Mutating an antibody Fv against a DUF411 domain-containing protein

The target, from Gammaproteobacteria: MVFWLASPEKEAIAAITVYKSPTCGCCKEWISHLERHDFAVSVVNRNDVLPKKRELGVPTRLYSCHTARVAGYVVEGHVPAEDIMRLLERKPNIRGIGVAGMPIGSPGMEQGSRKDPYTVFAFDKSHNTSVFSRH

The starting Fv: VH: QVQLLQGGAGLLKPSETLSLTCAVYGGSIYNISLSWIRQPPGKGLEWIGEILVIVYTAYNPSLESRISISVDTSKNQVFLRVRFVTAADTAVYFCSGSFLNTNDGEEETIWGQGTMVTVSS VL: DIVMTQSPLSLPVTPGEPASISCRSSQSLEDEFGDNELVWYLQKPGQAPHLLIYLASKRASGVPGRFSGSGSGTDFTLKISRVEVEDVGVYYCMQSLSYSITFGQGTKLEIK

Folding the sequences together gives this model.
Amino acid sequence: MVFWLASPEKEAIAAITVYKSPTCGCCKEWISHLERHDFAVSVVNRNDVLPKKRELGVPTRLYSCHTARVAGYVVEGHVPAEDIMRLLERKPNIRGIGVAGMPIGSPGMEQGSRKDPYTVFAFDKSHNTSVFSRH
Amino acid sequence: QVQLLQGGAGLLKPSETLSLTCAVYGGSIYNISLSWIRQPPGKGLEWIGEILVIVYTAYNPSLESRISISVDTSKNQVFLRVRFVTAADTAVYFCSGSFLNTNDGEEETIWGQGTMVTVSS
Amino acid sequence: DIVMTQSPLSLPVTPGEPASISCRSSQSLEDEFGDNELVWYLQKPGQAPHLLIYLASKRASGVPGRFSGSGSGTDFTLKISRVEVEDVGVYYCMQSLSYSITFGQGTKLEIK
């Protein structure tokens, strides 16, 4: 019964649903980043992702190319997997976390050695934001 | 700090194509939602359309058949094209950018200087 | 399209006095989360517009505290608690609920 002794790393940390356009390359790279960190990713393609962002309460100033849901939280944009893991461990009373735009060097936006600074912000239902982590 | 600098032709004849540019300095076009807004002389503001790179492009339905908004990410620039102009297209054309302040997470909005476009007969 | 109607269209004031501008939308600007997608801009003479208020009541960075926004649904108000000479210009409301963004007609605030 050797095949029943599964590696402990094959269980997903959490299930994530990602809403993106069908042709978004940086979104696909971000998804690959999550999968390398043992998230189970489901993709919902939308030609227009804006209605989903509005439904999920993403502040417009945080808008990015994709929106995701994980364990009742919203994740907007190119958030590092480590920050999502921290979110799920700490379970703060917030709506979600996000990285605005597509900062060069963030997960899924790697372009050589260039890395622009970016901040992961927490946001609540009133669109108030606070620093979650800095990169 | 982020700045928007506009360029393009200001005097056109009817039926010509209006071409305007909006160059972003001090920030990345990937992080800015960029809008085109026009203001006919002595009149109010009219939204033309907007683009957030990769995320969406949206147009004023009354102008949609004649306009396009495009980007050149290597130049950090956004372009507006308005085809088949008439005297009704005479206006000051503005680009406006909205983005997140990375220090405090508050929204910032900046405007270009405006370009006066006149369509003559 | 969502029609945005401002009143008054002309607002002469004396410096130091309060001012109030009304904006009405043809349909509710409330999104699924209870936020009102209403923006206020000021265009000072000879300048491009600049942001004052977003989400009906949130003051933009650098905007003085004498400016405040209120309202919900279809009725919104911009208030200036004490008008200063530098506040002259045209005030616009704008809805950002629809992809087809629309502006009010503008309210010209001037010193009498």
């Amino acid at each position: 019964m050797v095949f029943w002794l599964a590696s402990p790393e094959k269980e997903a940390i959490a299930a994530i649903t990602v809403y993106k356009s069908p042709t978004c390359g940086c979104c696909k790279e971000w998804i690959s980043h999550l999968e390398r960190h043992d998230f189970a990713v489901s993709v919902v393609n939308r030609n227009d992702v804006l209605p989903k962002k509005r439904e999920l309460g993403v502040p417009t100033r945080l808008y990015s190319c994709h929106t995701a849901r994980v364990a009742g939280y919203v994740v907007e944009g190119h958030v590092p997997a480590e920050d999502i893991m921290r979110l799920l461990e700490r379970k703060p009373n917030i709506r979600g976390i996000g990285v605005a735009g597509m900062p060069i060097g963030s997960p899924g936006m790697e372009q050589g050695s260039r890395k622009d600074p970016y901040t992961v912000f927490a946001f609540d239902k009133s669109h108030n934001t606070s620093v979650f982590s800095r990169h | 700090q982020v700045q928007l600098l506009q360029g393009g032709a200001g005097l056109l004849k009817p039926s010509e194509t209006l071409s305007l540019t909006c160059a972003v300095y001090g920030g990345s076009i990937y992080n800015i939602s960029l809008s085109w807004i026009r203001q006919p002389p002595g009149k109010g503001l009219e939204w033309i359309g907007e683009i957030l790179v990769i995320v969406y492009t949206a147009y004023n339905p009354s102008l949609e058949s004649r306009i396009s908004i495009s980007v050149d990410t290597s130049k950090n620039q956004v372009f507006l094209r308005v085809r088949f102009v008439t005297a009704a297209d005479t206006a000051v054309y503005f680009c406006s950018g909205s983005f997140l302040n990375t220090n405090d997470g508050e929204e910032e909005t900046i405007w270009g200087q405006g370009t006066m476009v006149t369509v003559s007969s | 399209d969502i029609v945005m109607t401002q009143s008054p269209l002309s607002l002469p004031v004396t410096p130091g006095e309060p001012a109030s501008i009304s904006c009405r939308s043809s349909q509710s600007l409330e999104d699924e989360f209870g936020d009102n997608e209403l923006v206020w801009y000021l265009q000072k003479p000879g300048q491009a517009p600049h942001l004052l208020i977003y989400l009906a009541s949130k003051r933009a960075s650098g905007v003085p505290g004498r400016f405040s926004g209120s309202g919900s649904g279809t009725d919104f108000t911009l208030k200036i608690s004490r008008v200063e000479v530098e506040d002259v210009g045209v005030y616009y409301c704008m809805q950002s609920l629809s992809y087809s963004i629309t502006f009010g007609q503008g309210t010209k605030l001037e010193i009498k």

The site includes target helix residues L50, R54 and R61, loops around S64 and M102, and strands carrying T119, F121 and R134. HC and LC mark the antibody's heavy and light chains, each numbered sequentially; residues without a chain label are the target's. Every structure and outcome here comes from computation, with nothing measured at the bench. Each mutant is compared with the parent, the best design so far.

Problem: HC Y30 lies against M102 and M109, HC Y56 meets L50, and LC E32 grazes R54 and E55. What follows from HC Y to F at position 30, HC Y to G at 56 and LC E to S at 32?

Solution: The mutant ranks far worse, and its placement is uncertain. Lost cover over L50 may contribute, but the mutations cannot be separated.

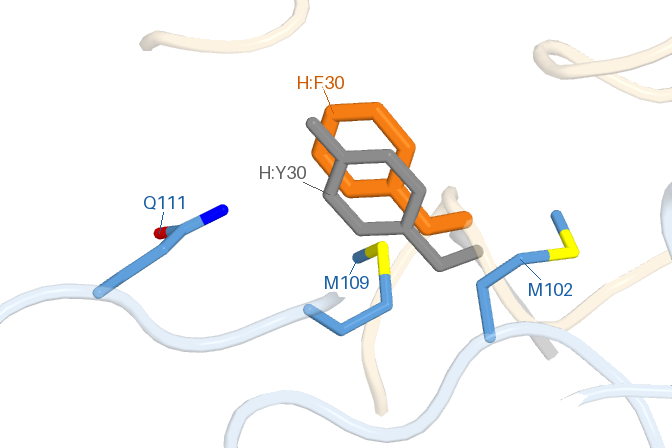
HC Y to F at position 30, overlaid on the parent's pose near M102, M109 and Q111, with the old side chain gray, the new orange and target residues blue. Throughout, dashed lines are the polar contacts of just the one model drawn; the text goes by what most predictions agree on, which may be fewer bonds.

Problem: HC A58, in CDR-H2, has no lasting contact with the target. What does A to R do here?

Solution: It ranks far better and becomes the parent. The arginine makes no lasting contact either, while HC Y30 gains I104 and LC Y99 loses L50. These contacts leave the large gain unexplained.

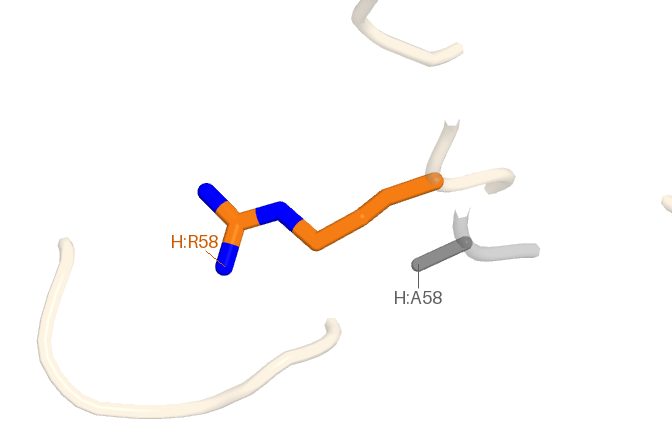
HC A to R at position 58, with no target residue close enough to draw.

Problem: HC E106, in CDR-H3, brushes R61 and T129. How does E to Q fare?

Solution: The ranking hardly moves, so the parent stays. Glutamine finds no stable partner, suggesting that the charge contributes little.

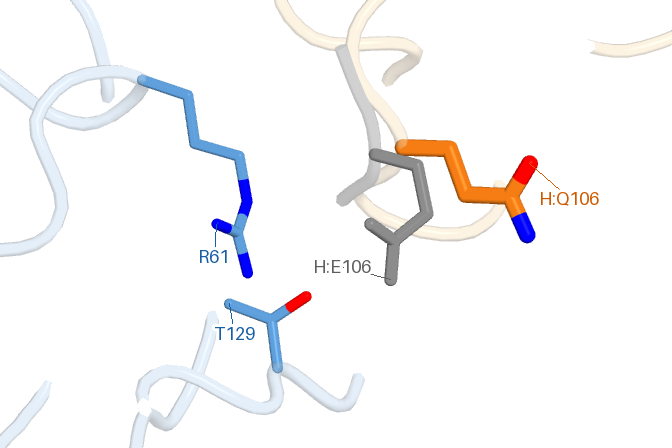
HC E to Q at position 106, beside R61 and T129.

Problem: HC N31 hydrogen-bonds to the M102 backbone, HC V53 skims M102, and LC F33 touches R54, G57 and H127. What about HC N to L at position 31, HC V to A at 53 and LC F to N at 33?

Solution: This mutant ranks worse. The Fv repositions, with HC A53 meeting S64 and LC N33 bonding to the R54 backbone. HC L31 lacks the bond to M102, and HC T102 loses its bond to T119; both losses may count.

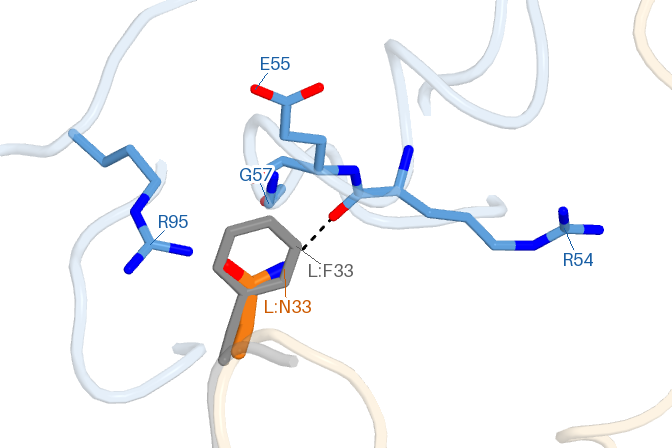
LC F to N at position 33 near R54, E55, G57 and R95, with the parent overlaid on the new pose.

Problem: Back at the lightly engaged HC E106, what does E to P do?

Solution: Proline ranks far worse. It holds no contact itself, and HC L100 loses R61 and L62. Its ring probably restricts the loop backbone in a way glutamine does not.

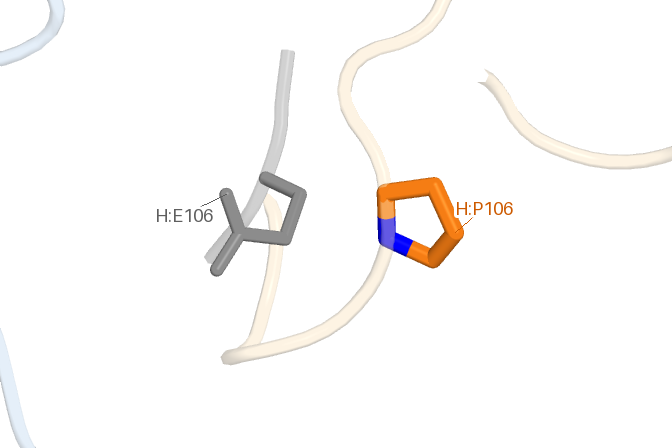
HC E to P at position 106, with the parent overlaid on the new pose and no target residue within drawing range.

Problem: HC G105 hydrogen-bonds through its backbone to R61 and T129. What happens with G to L?

Solution: The result ranks far worse. Leucine reaches F121, T129 and S130, but the backbone bonds disappear. A side chain likely keeps the loop from approaching so closely.

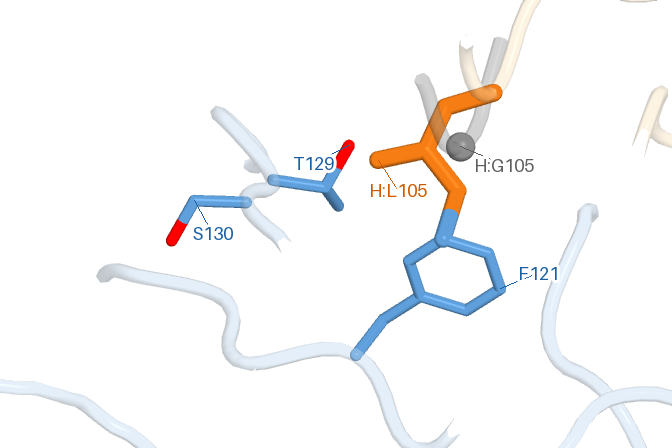
HC G to L at position 105, beside F121, T129 and S130.

Problem: The backbone of HC N103 bonds to R134. How does N to W compare?

Solution: It ranks level with the parent, which stays. Tryptophan keeps the bond and leans on R134, perhaps offsetting lost contacts between the loop and R61 and L62.

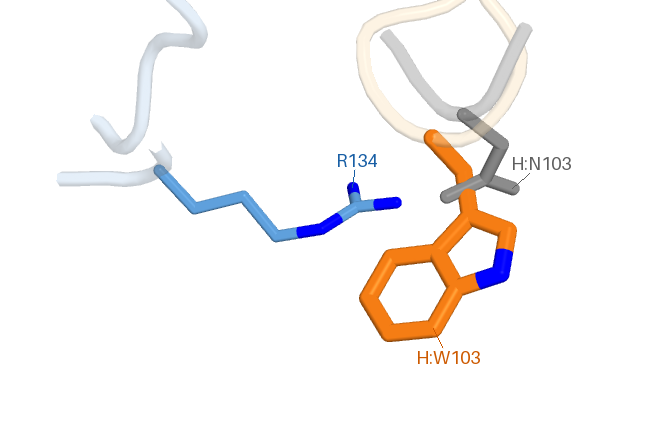
HC N to W at position 103, beside R134.

Problem: HC L100 nestles among R61, L62, A100 and F121. What comes of L to F?

Solution: Phenylalanine ranks far worse. It touches the same residues, but HC G105 loses its bond to R61, so the larger ring may crowd the loop.

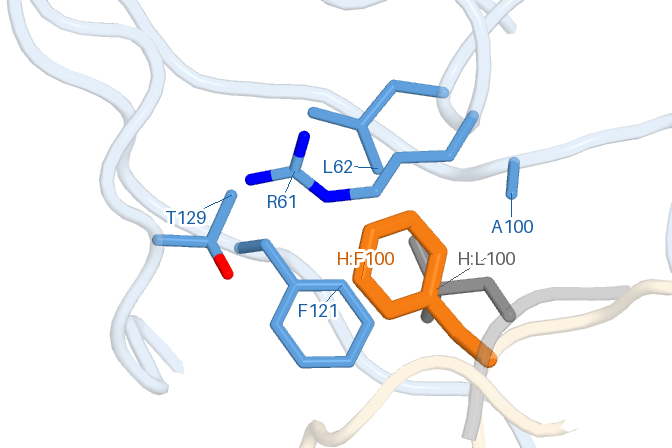
HC L to F at position 100, among R61, L62, A100, F121 and T129.

Problem: HC Y30 covers M102, I104 and M109, HC Y56 meets L50, and HC E106 grazes R61. What about HC Y to E at position 30, Y to R at 56 and E to Y at 106?

Solution: Together they rank far worse, with no reliable placement. Charged side chains plausibly suit the two greasy patches poorly, though no mutation is isolated.

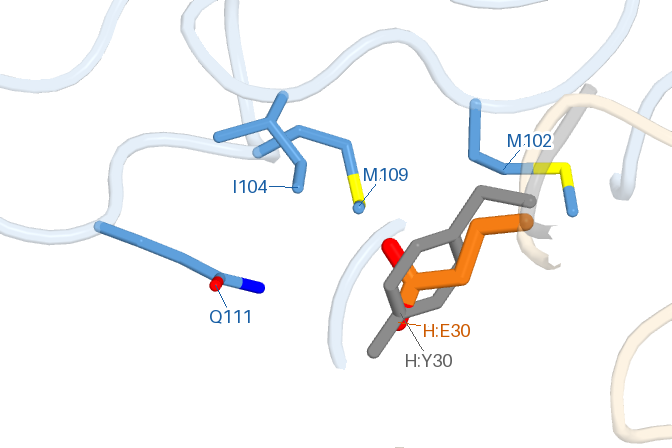
HC Y to E at position 30, overlaid on the parent's pose near M102, I104, M109 and Q111.

Problem: HC N31 bonds to M102, HC T102 to T119 and R134, and HC G105 to R61 and T129. How do HC N to R at position 31, T to N at 102 and G to K at 105 fare?

Solution: The combination ranks far worse. HC R31 and HC N102 find the backbones of A100 and P117, but HC K105 lacks the bond to R61. Replacing the glycine is one suspect, given the leucine result.

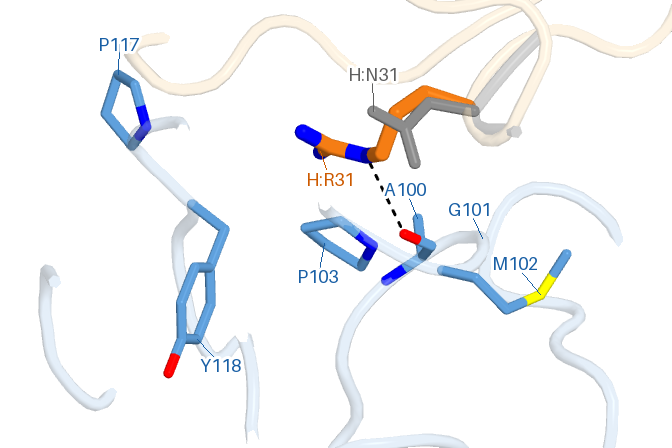
HC N to R at position 31, near A100 through P103, P117 and Y118.

Problem: What does E to N do at HC position 106, on the fringe of R61 and T129?

Solution: The ranking is essentially unchanged, and the parent stays. Like glutamine, asparagine forms no lasting contact, so this polar side chain seems interchangeable.

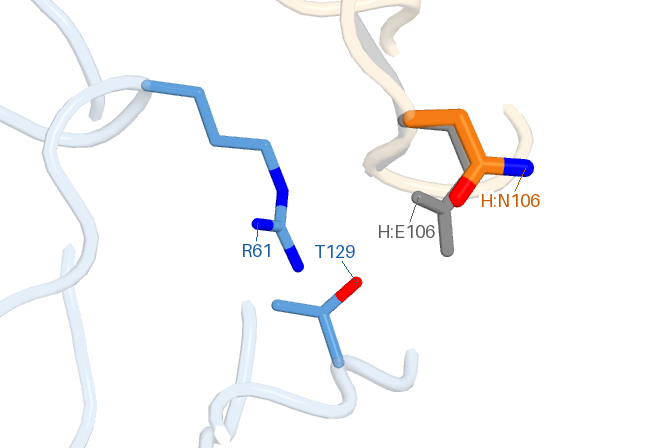
HC E to N at position 106, beside R61 and T129.

Problem: HC G105 offers its backbone to R61 and T129. How does G to V compare?

Solution: Valine ranks worse. It trades those bonds for contact with F121, T129 and S130, as leucine does, again suggesting too little room.

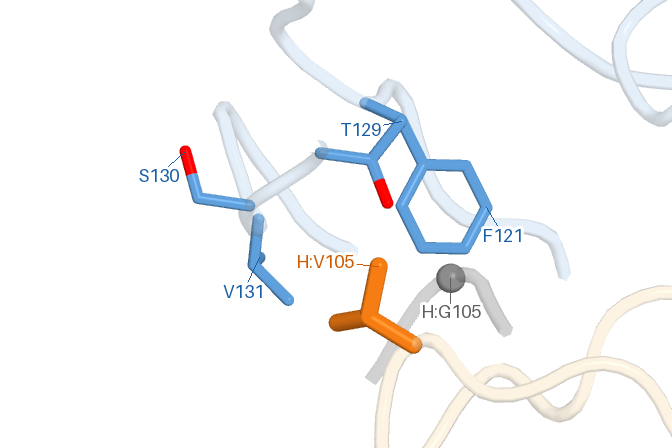
HC G to V at position 105, near F121, T129, S130 and V131.

Problem: HC N103 meets R134 through its backbone. What does N to P bring?

Solution: This mutant ranks better and is the new parent. The Fv resettles, with the proline's backbone bonding to T119 and R134, and HC N101 reaching A100 and Y118. HC N31 gives up its bond to M102, and HC L100 leaves R61 and L62 while gaining G101. Proline may hold the loop in a shape that suits these strands.

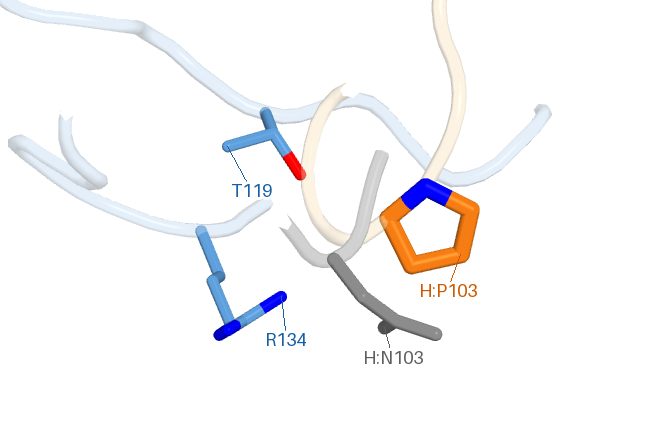
HC N to P at position 103, beside T119 and R134.

Problem: HC Y56, in CDR-H2, rests against L50. What about Y to M?

Solution: Methionine ranks worse. It still touches L50, while HC N101 loses A100. A flexible chain may brace the interface less well than a flat ring.

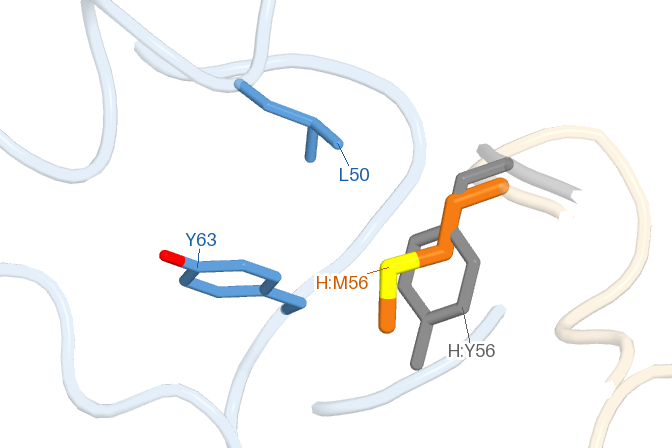
HC Y to M at position 56, near L50 and Y63.

Problem: LC F33 lies along G57, V58, P59 and H127, LC E37 skims T60 and R61, and LC Y99 bonds to R54. What follows from LC F to S at position 33, E to T at 37 and Y to E at 99?

Solution: The mutant ranks better, and all three mutations carry forward. LC S33 bonds to the backbone of S126 and H127, and LC E32 now bonds to H127. LC T37 has no lasting contact, and LC E99 only brushes R54. The grip around H127 may explain the gain, but the credit belongs to the set.

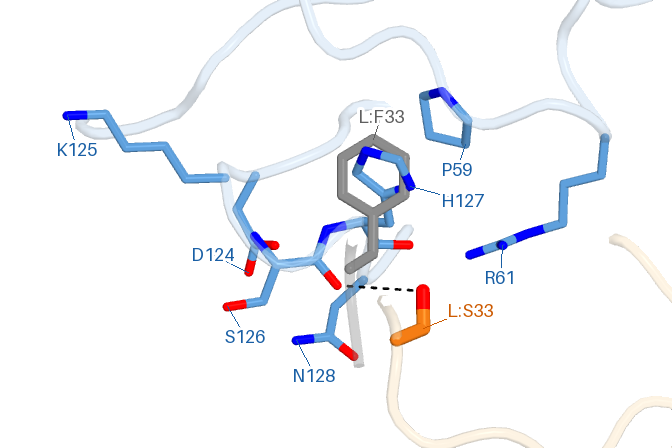
LC F to S at position 33, near P59, R61 and D124 through N128.

Problem: HC S28 touches I104, HC L100 meets A100 and G101, and HC P103 bonds to T119 and R134. How do HC S to Y at position 28, L to D at 100 and P to G at 103 fare?

Solution: They rank far worse, leaving the pose in doubt. A charge at a nonpolar contact and a looser loop are both plausible causes.

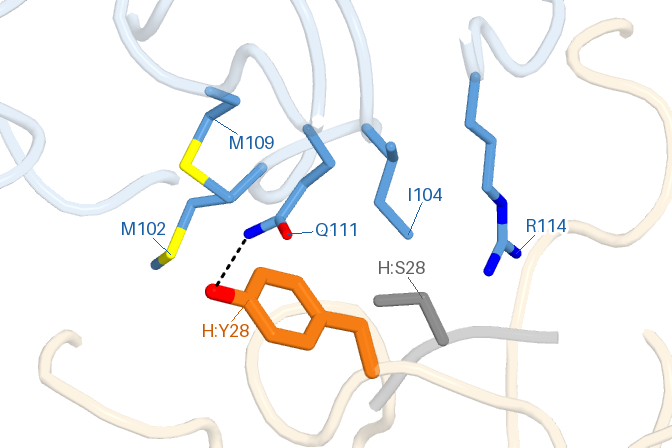
HC S to Y at position 28, near M102, I104, M109, Q111 and R114.

The best design carries HC A to R at position 58 and N to P at 103, plus LC F to S at 33, E to T at 37 and Y to E at 99. It ranks far better than the start, with a confidently predicted interface.

Its sequence: VH: QVQLLQGGAGLLKPSETLSLTCAVYGGSIYNISLSWIRQPPGKGLEWIGEILVIVYTRYNPSLESRISISVDTSKNQVFLRVRFVTAADTAVYFCSGSFLNTPDGEEETIWGQGTMVTVSS VL: DIVMTQSPLSLPVTPGEPASISCRSSQSLEDESGDNTLVWYLQKPGQAPHLLIYLASKRASGVPGRFSGSGSGTDFTLKISRVEVEDVGVYYCMQSLSESITFGQGTKLEIK

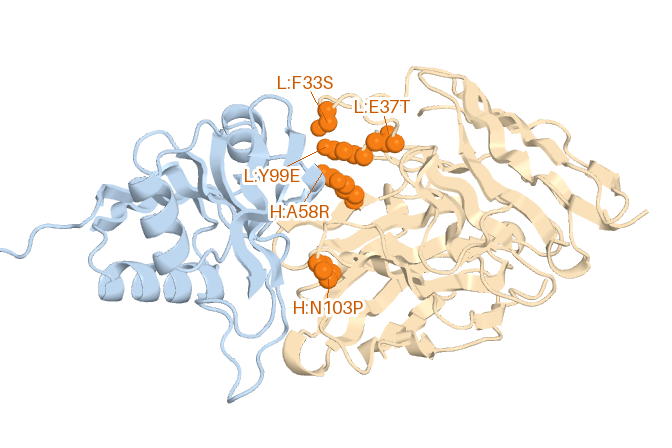
The final complex, with the target pale blue, the Fv pale orange and mutated side chains as orange spheres.

The predictions favor a binder that covers the target's greasy patches and hydrogen-bonds along its edges. HC Y30 covers M102 and M109, though it is never mutated alone, and tyrosine beats methionine at HC 56 against L50. CDR-H3 does best with leucine at 100, proline at 103 and glycine at 105, while HC N101 bonds to T119 and HC D104 forms a salt bridge with R134. Polar LC E32 and LC S33 hold the H127 region, and arginine at HC 58 is favored for reasons the contacts do not reveal.

The predictions argue against an aromatic ring at HC 100, added bulk at HC 105 and proline at HC 106, where glutamate, glutamine and asparagine serve about equally.